# Side-chain swaps in a minibinder for a pyridoxamine 5'-phosphate oxidase domain protein

The target is a pyridoxamine 5'-phosphate oxidase N-terminal domain-containing protein.

Target sequence: MANQVEPKLIKPLYDELQKERFVTLATIDFETGGPNVNAISWILAKDDETLFFAVDNRSRIVQNINSNNKVVLNIIANESTYSIAGEASLKAEKMEGVPLKLALMSIAVKEVRDVMFYGSKITVEPEYDKTYDKDAAARLDKQVMEAMKKA

Starting binder: GITIDELMEALYDFVFGDDDNHSAAVKEARRSFISLLMKVEKAQEDGMSDEELFERFRSELLFILQIVQKNYDDFEVNESALEKILSALQ

Backbone model:
């Protein structure tokens, strides 16, 4: 299991990626060629081969992907840690129906690895909270996730 | 005069213009701005006029501007736009 490589999202990961949730995304820095890692939460599995995510359209993530489309998304789920490698592309420079200037990005899934270290499992997943008005946050998340579902 | 939409667009650019800046001032301004943006959007959907929006949100707008002015080097400020915003909030 820990060394198993899958070409598509396994069912537990597909299910976890149906709502706004914490993940990290690795991109290749367009200036240094080194890895950049960012937390994102507007992520959606459209099917077992396709992920959408939204970021600010002036984000360095967009510039990195334009220069080199190889990405890795890391998710802590299913009592483990997974690496989802894929090829990202810009789907829209500015999402419609959202109040922020967000780019819509697509990832073509190429490889899914269980990357948990030997002899252990995740028992508690990270939780996070919003640091601004809760109603504003809920409305924004809903608008972004709905826009991604309709795209 | 300046509309609320023109003001919010300019403020968006001040606050989000430098993706690489992660200072406490920038983070606070971004949090406050997103909260304000969603409240303004809701009030516009409810039919509030531009004049009512400026009156209702004056203190929140001034709070964000105070962060920007006190931490000027952390933000991408257009001076002409800033003058128009401050004039509109008198």
């Amino acid at each position: 299991m820990a060394n198993q490589v899958e070409p598509k999202l396994i069912k537990p990961l597909y299910d976890e990626l149906q709502k706004e949730r914490f993940v990290t995304l690795a991109t290749i820095d367009f200036e240094t060629g080194g890895p950049n890692v960012n937390a994102i939460s507007w992520i959606l599995a459209k099917d077992d081969e396709t992920l959408f995510f939204a970021v600010d359209n002036r984000s360095r993530i967009v510039q990195n992907i334009n220069s080199n489309n190889k990405v890795v998304l890391n998710i802590i789920a299913n009592e483990s840690t997974y690496s989802i490698a894929g090829e990202a592309s810009l789907k829209a420079e500015k999402m419609e129906g959202v109040p922020l200037k967000l780019a819509l990005m697509s990832i073509a899934v190429k490889e899914v690895r269980d990357v948990m270290f030997y002899g252990s499992k995740i028992t508690v997943e990270p939780e996070y909270d919003k640091t601004y008005d809760k109603d504003a946050a809920a409305r924004l998340d809903k608008q972004v996730m709905e826009a991604m579902k309709k795209a | 005069g300046i509309t609320i939409d023109e003001l919010m667009e300019a403020l968006y650019d001040f606050v989000f213009g430098d993706d690489d800046n992660h200072s406490a001032a920038v983070k606070e301004a971004r949090r406050s701005f997103i909260s304000l943006l969603m409240k303004v959007e809701k009030a516009q959907e409810d039919g509030m006029s531009d004049e009512e929006l400026f009156e209702r949100f004056r203190s929140e707008l001034l709070f964000i501007l105070q962060i920007v002015q006190k931490n000027y080097d952390d933000f991408e400020v257009n001076e002409s736009a800033l003058e128009k915003i401050l004039s509109a909030l008198q």

Every structure and binding effect here is computed rather than measured.

## Round 1: D19E

Q: What does D19E do in the binder's loop?

A: It is predicted to be harmless, but no improvement. The longer acid still rests against target S59, trading a hydrogen bond to the target's R60 backbone for one to S59, apparently an even exchange. The starting design remains the current lead.

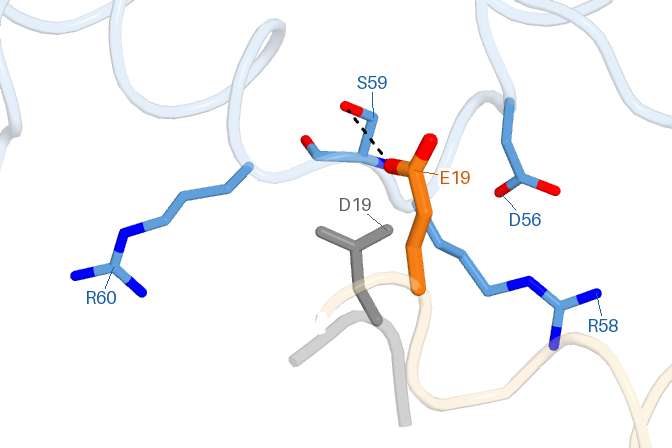
D19E near target S59 and R60, with the old side chain gray, the new one orange and target residues blue. Dashes in these pictures mark polar contacts in a single prediction; the text goes by what most predictions agree on, which may be fewer bonds.

## Round 2: M38N

Q: How does M38N fare in the binder's second helix?

A: It is expected to reduce affinity and is dropped. Methionine nestles among target P99, A136, R139 and L140, whereas asparagine cannot be placed reliably. A short polar group probably suits this largely greasy patch poorly.

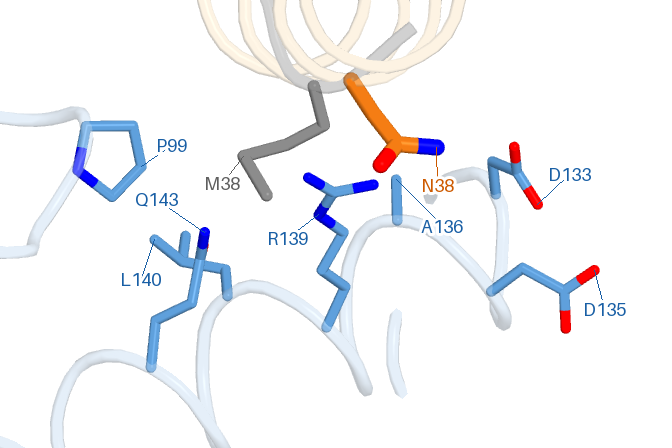
M38N amid target P99, A136, R139 and L140.

## Round 3: Y12E

Q: What follows from Y12E in the binder's first helix?

A: The swap is predicted to improve binding, giving a new lead. Tyrosine hydrogen-bonds to target D56 and lies against L100 and K101. Glutamate keeps the L100 and K101 contacts and adds a salt bridge and backbone hydrogen bond with target R58. These likely outweigh having its negative charge near D56.

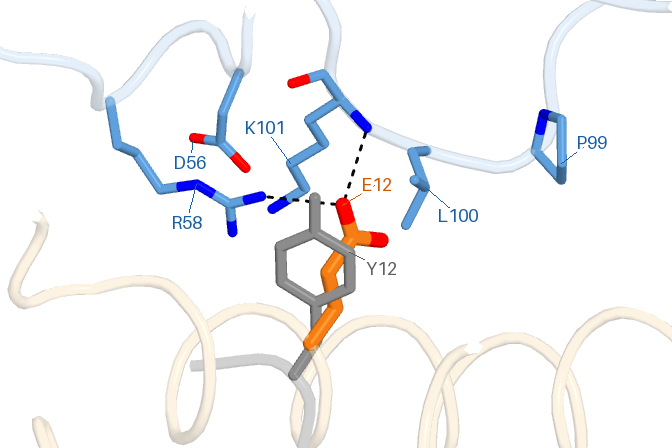
Y12E with target D56, R58, L100 and K101.

## Round 4: S35T

Q: Does S35T matter in the second helix?

A: It is predicted to be helpful and is kept. Serine only grazes target Y132, D133 and A136, while threonine settles against D133. The added methyl group may make the fit snugger.

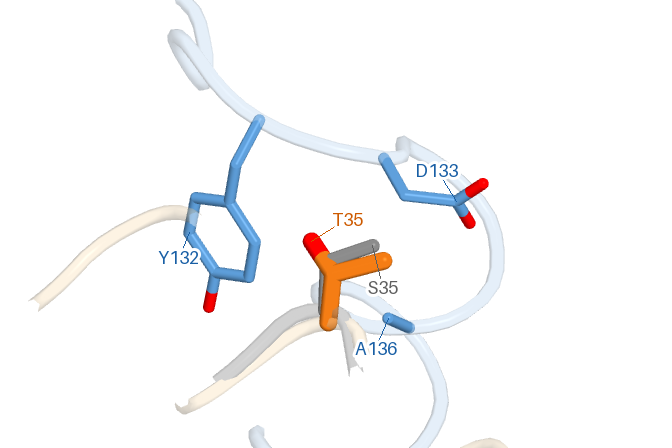
S35T beside target Y132, D133 and A136.

## Round 5: R31D

Q: What if R31D reverses a charge on that helix?

A: This is expected to enhance affinity and joins the lead. Aspartate retains arginine's contacts with target T131 and Y132 and adds a hydrogen bond to T131. Binder T35 also gains one to the target's D133 backbone, suggesting the helix sits better against this loop.

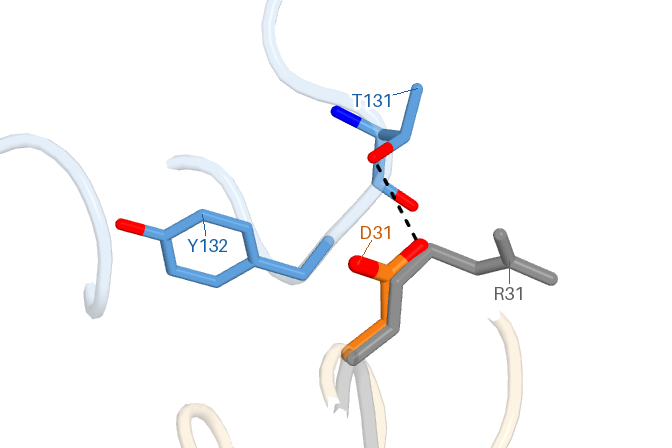
R31D next to target T131 and Y132.

## Round 6: E12W+I34W

Q: How does the binder respond to E12W+I34W, a tryptophan on each of these helices?

A: It is expected to be a far weaker binder, so the lead stands. Binder E12 pairs with target R58 and binder I34 leans on target Y132, but neither replacement finds a dependable position. Lost charge, added bulk or both could be responsible.

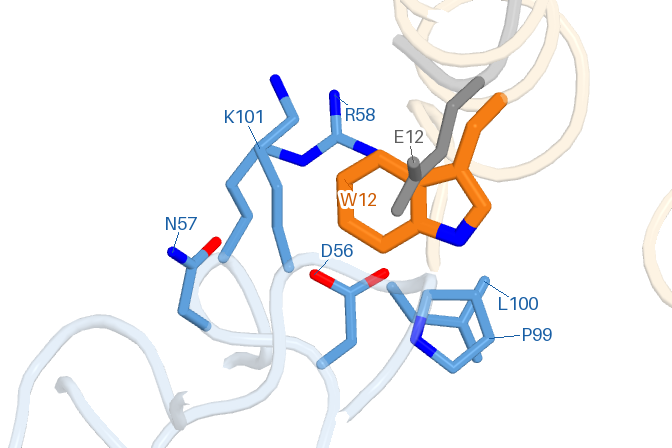
E12W among target D56, R58, L100 and K101.

## Round 7: T35M

Q: What comes of T35M?

A: It is predicted to impair binding severely and is discarded. Methionine touches target Y132 and D133 but cannot make threonine's hydrogen bond to the D133 backbone. Binder M38 also loses target P99, so the longer side chain may disturb the helix's seating.

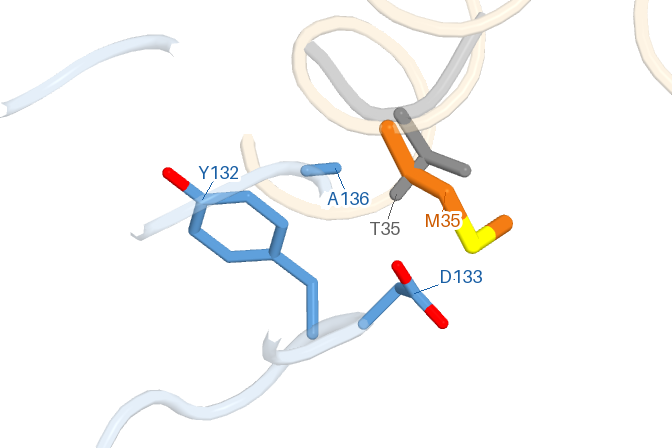
T35M alongside target Y132, D133 and A136.

## Round 8: D31L

Q: Where does D31L leave the design?

A: Leucine is expected to hurt, so aspartate stays. Although similar in shape, it cannot hydrogen-bond to target T131 and touches only Y132. Binder T35 loses its bond to the target's D133 backbone too, which suggests these polar contacts support each other.

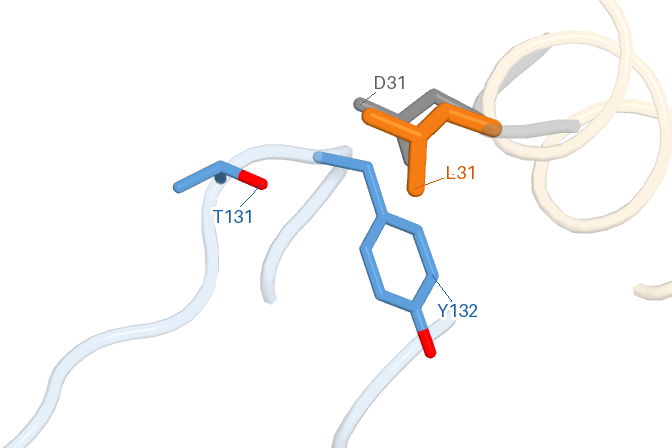
D31L facing target T131 and Y132.

## Round 9: M38V

Q: What is the effect of M38V?

A: Valine is predicted to be harmful, and the lead keeps methionine. The shorter side chain reaches target A136 and R139 but misses P99 and L140, and binder T35's bond to target D133 disappears. Together with asparagine's result, this suggests the site needs length as well as hydrophobicity.

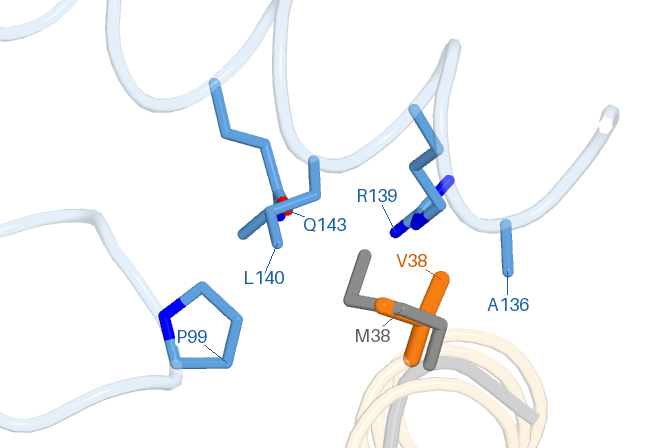
M38V with target P99, A136, R139 and L140.

## Round 10: D13W+L37V

Q: What happens with D13W+L37V, in the first and second helices respectively?

A: The pair is expected to reduce affinity and is set aside. Tryptophan lies against target R58 but gives up aspartate's salt bridges to R58 and K101. Valine merely brushes target P99 and L100, where leucine fits closely. Binder E12 loses some contacts while binder F33 and E41 gain others, and neither swap can be singled out.

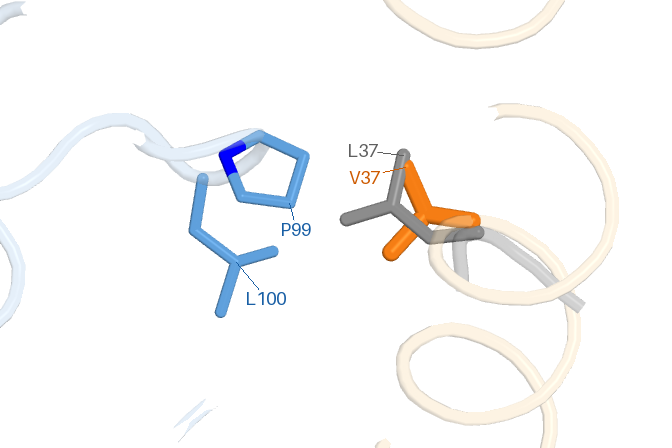
L37V near target P99 and L100.

## Round 11: E9S

Q: How does E9S play out in the first helix?

A: It is expected to help and becomes part of the lead. Glutamate's salt bridge to target K101 gives way to hydrogen bonds with that residue, one involving backbone. With binder E12 and D13 already beside K101, another acid may be less useful than a compact hydroxyl group.

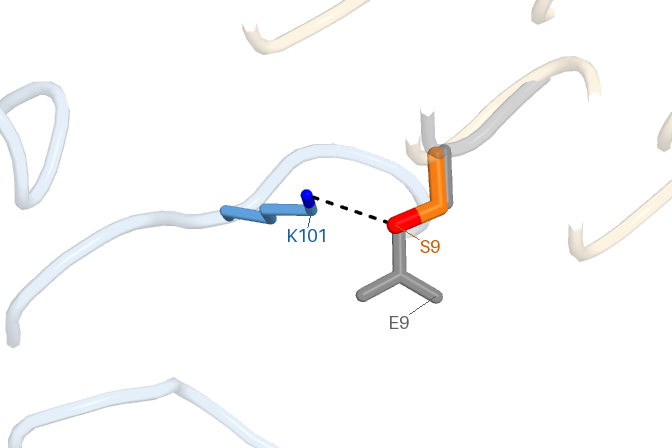
E9S beside target K101.

## Round 12: S9A+D31E

Q: What does S9A+D31E bring?

A: The combination is predicted to be very harmful, leaving the lead unchanged. Alanine keeps the backbone hydrogen bond with target K101 but loses serine's other one. Glutamate preserves aspartate's contacts with target T131 and Y132, yet binder T35 loses its bond to target D133. Binder D20 gains a salt bridge to target R60. These modest shifts do not fully explain so large a drop.

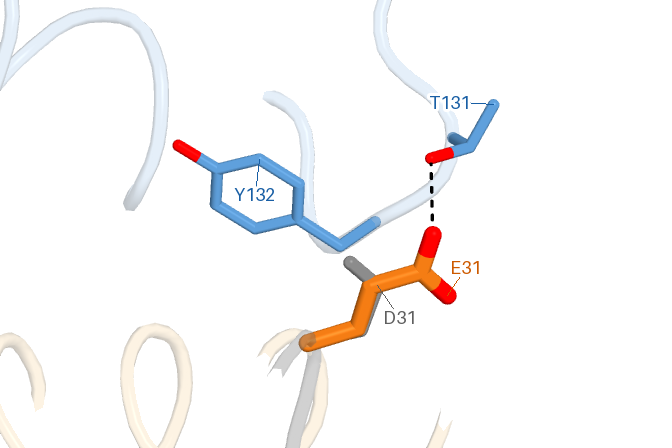
D31E with target T131 and Y132.

## Round 13: F16W+I34W

Q: How do the larger side chains of F16W+I34W fare?

A: They are predicted to impair binding and are not kept. In the first helix, binder W16 adds target D56 to phenylalanine's contact with R58, and in the second, W34 adds target L100 to isoleucine's contact with Y132. However, binder E12 loses its hold on target R58, salt bridge included, which may cost more than the new packing returns.

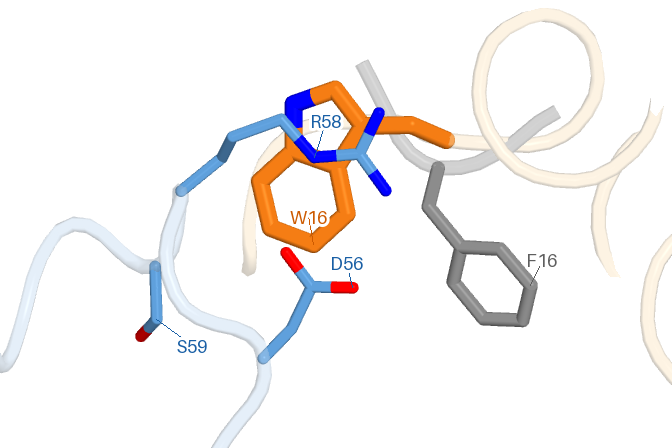
F16W near target D56, R58 and S59.

## Round 14: F16D

Q: What about F16D, which puts an acid near target R58?

A: This variant is expected to be a weaker binder, so phenylalanine stays. The ring lies against target R58, whereas aspartate hardly reaches it or D56. Binder D13 gains a backbone hydrogen bond with R58, but E12 again loses its salt bridge. Phenylalanine may hold the arginine in position for that pairing.

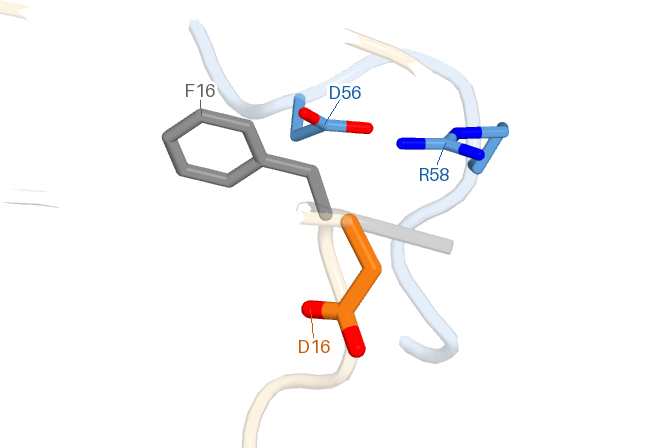
F16D beside target D56 and R58.

## Round 15: D19E+E41D

Q: What results when D19E+E41D lengthens one acid and shortens another?

A: The pair is predicted to improve binding and forms the new lead. Binder E19 keeps aspartate's contacts with target S59 and the R60 backbone, and now also packs against R60. In the second helix, D41 retains the salt bridge to target R139 and hydrogen bond to Q143 while adding contact with P99.

Binder E12 no longer sits close to target D56, though binder K42 approaches the like-charged target R139. D19E alone was neutral, but in a different background, so the credit remains shared.

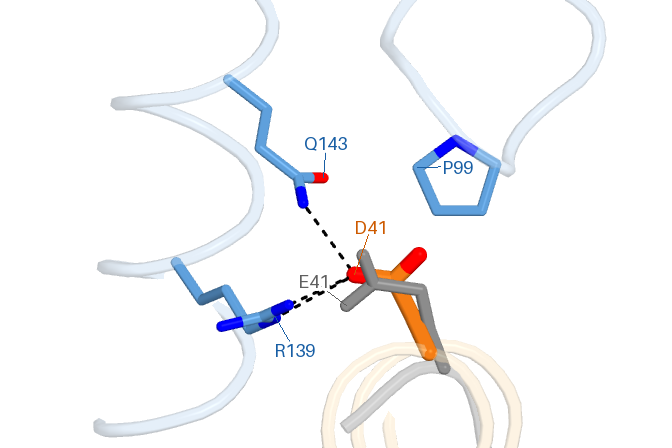
E41D among target P99, R139 and Q143.

## Round 16: D31E+E45W

Q: What does D31E+E45W do along the second helix?

A: It is expected to hurt, and the lead holds. Binder E31 keeps its contacts with target T131 and Y132, but T35's bond to target D133 vanishes, as in round 12. Binder W45 makes no lasting contact, forfeiting glutamate's salt bridge to target R139. Either loss could matter, even though binder K42 is no longer close to that arginine.

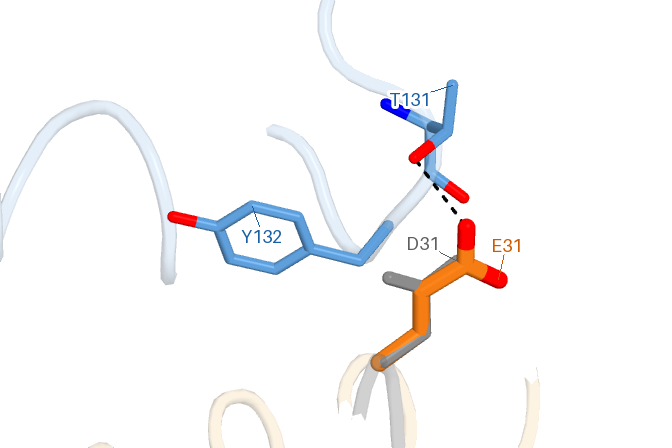
D31E against target T131 and Y132.

## Round 17: E12W+D13Y

Q: What happens when E12W+D13Y replaces neighboring acids with aromatics?

A: The pair is expected to reduce affinity sharply and is dropped. Binder W12 touches target D56, R58 and K101, and Y13 touches R58, but the acids' salt bridges are gone. Binder S9 also loses its backbone hydrogen bond with K101. Ring packing seems a poor substitute for charge pairing here.

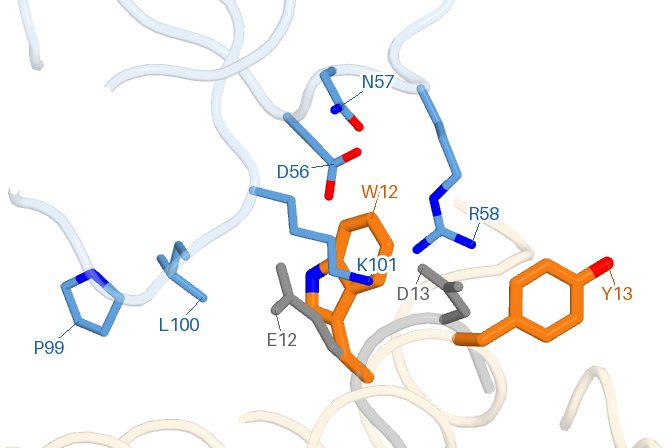
E12W+D13Y with target D56, R58, L100 and K101.

## The resulting design

The best design overall is the lead from round 15, carrying E9S+Y12E+D19E+R31D+S35T+E41D. It is expected to be a far stronger binder than the start, and its interface is modelled with confidence.

Final binder: GITIDELMSALEDFVFGDEDNHSAAVKEARDSFITLLMKVDKAQEDGMSDEELFERFRSELLFILQIVQKNYDDFEVNESALEKILSALQ

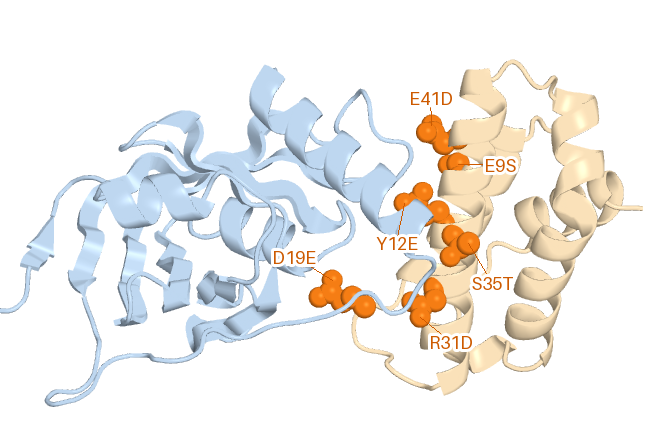
The whole final complex, with the target pale blue, the binder pale orange and side chains that differ from the start as orange spheres.

## What this target wants

Around target R58 and K101, the predictions favor acids at binder positions 12 and 13, a small hydrogen-bonding serine at 9 and phenylalanine at 16. Either acid appears to serve at binder 19, beside target S59 and R60.

Along the target's T131 to D133 loop, they favor short polar side chains, binder D31 and T35, with I34 against target Y132. Binder M38 supplies hydrophobic reach across target P99, A136 and L140, with L37 covering P99 and L100. Acids at binder 41 and 45 pair with target R139. Support for binder 13, 19, 34, 37, 41 and 45 is less direct, since it rests largely on paired swaps.

The predictions argue against shortening binder M38, putting leucine at 31 or methionine at 35, and replacing salt-bridging acids with large aromatics. They also discourage swaps that disturb a neighbor's contacts, especially binder E12's salt bridge to target R58 and binder T35's hydrogen bond to the target's D133 backbone.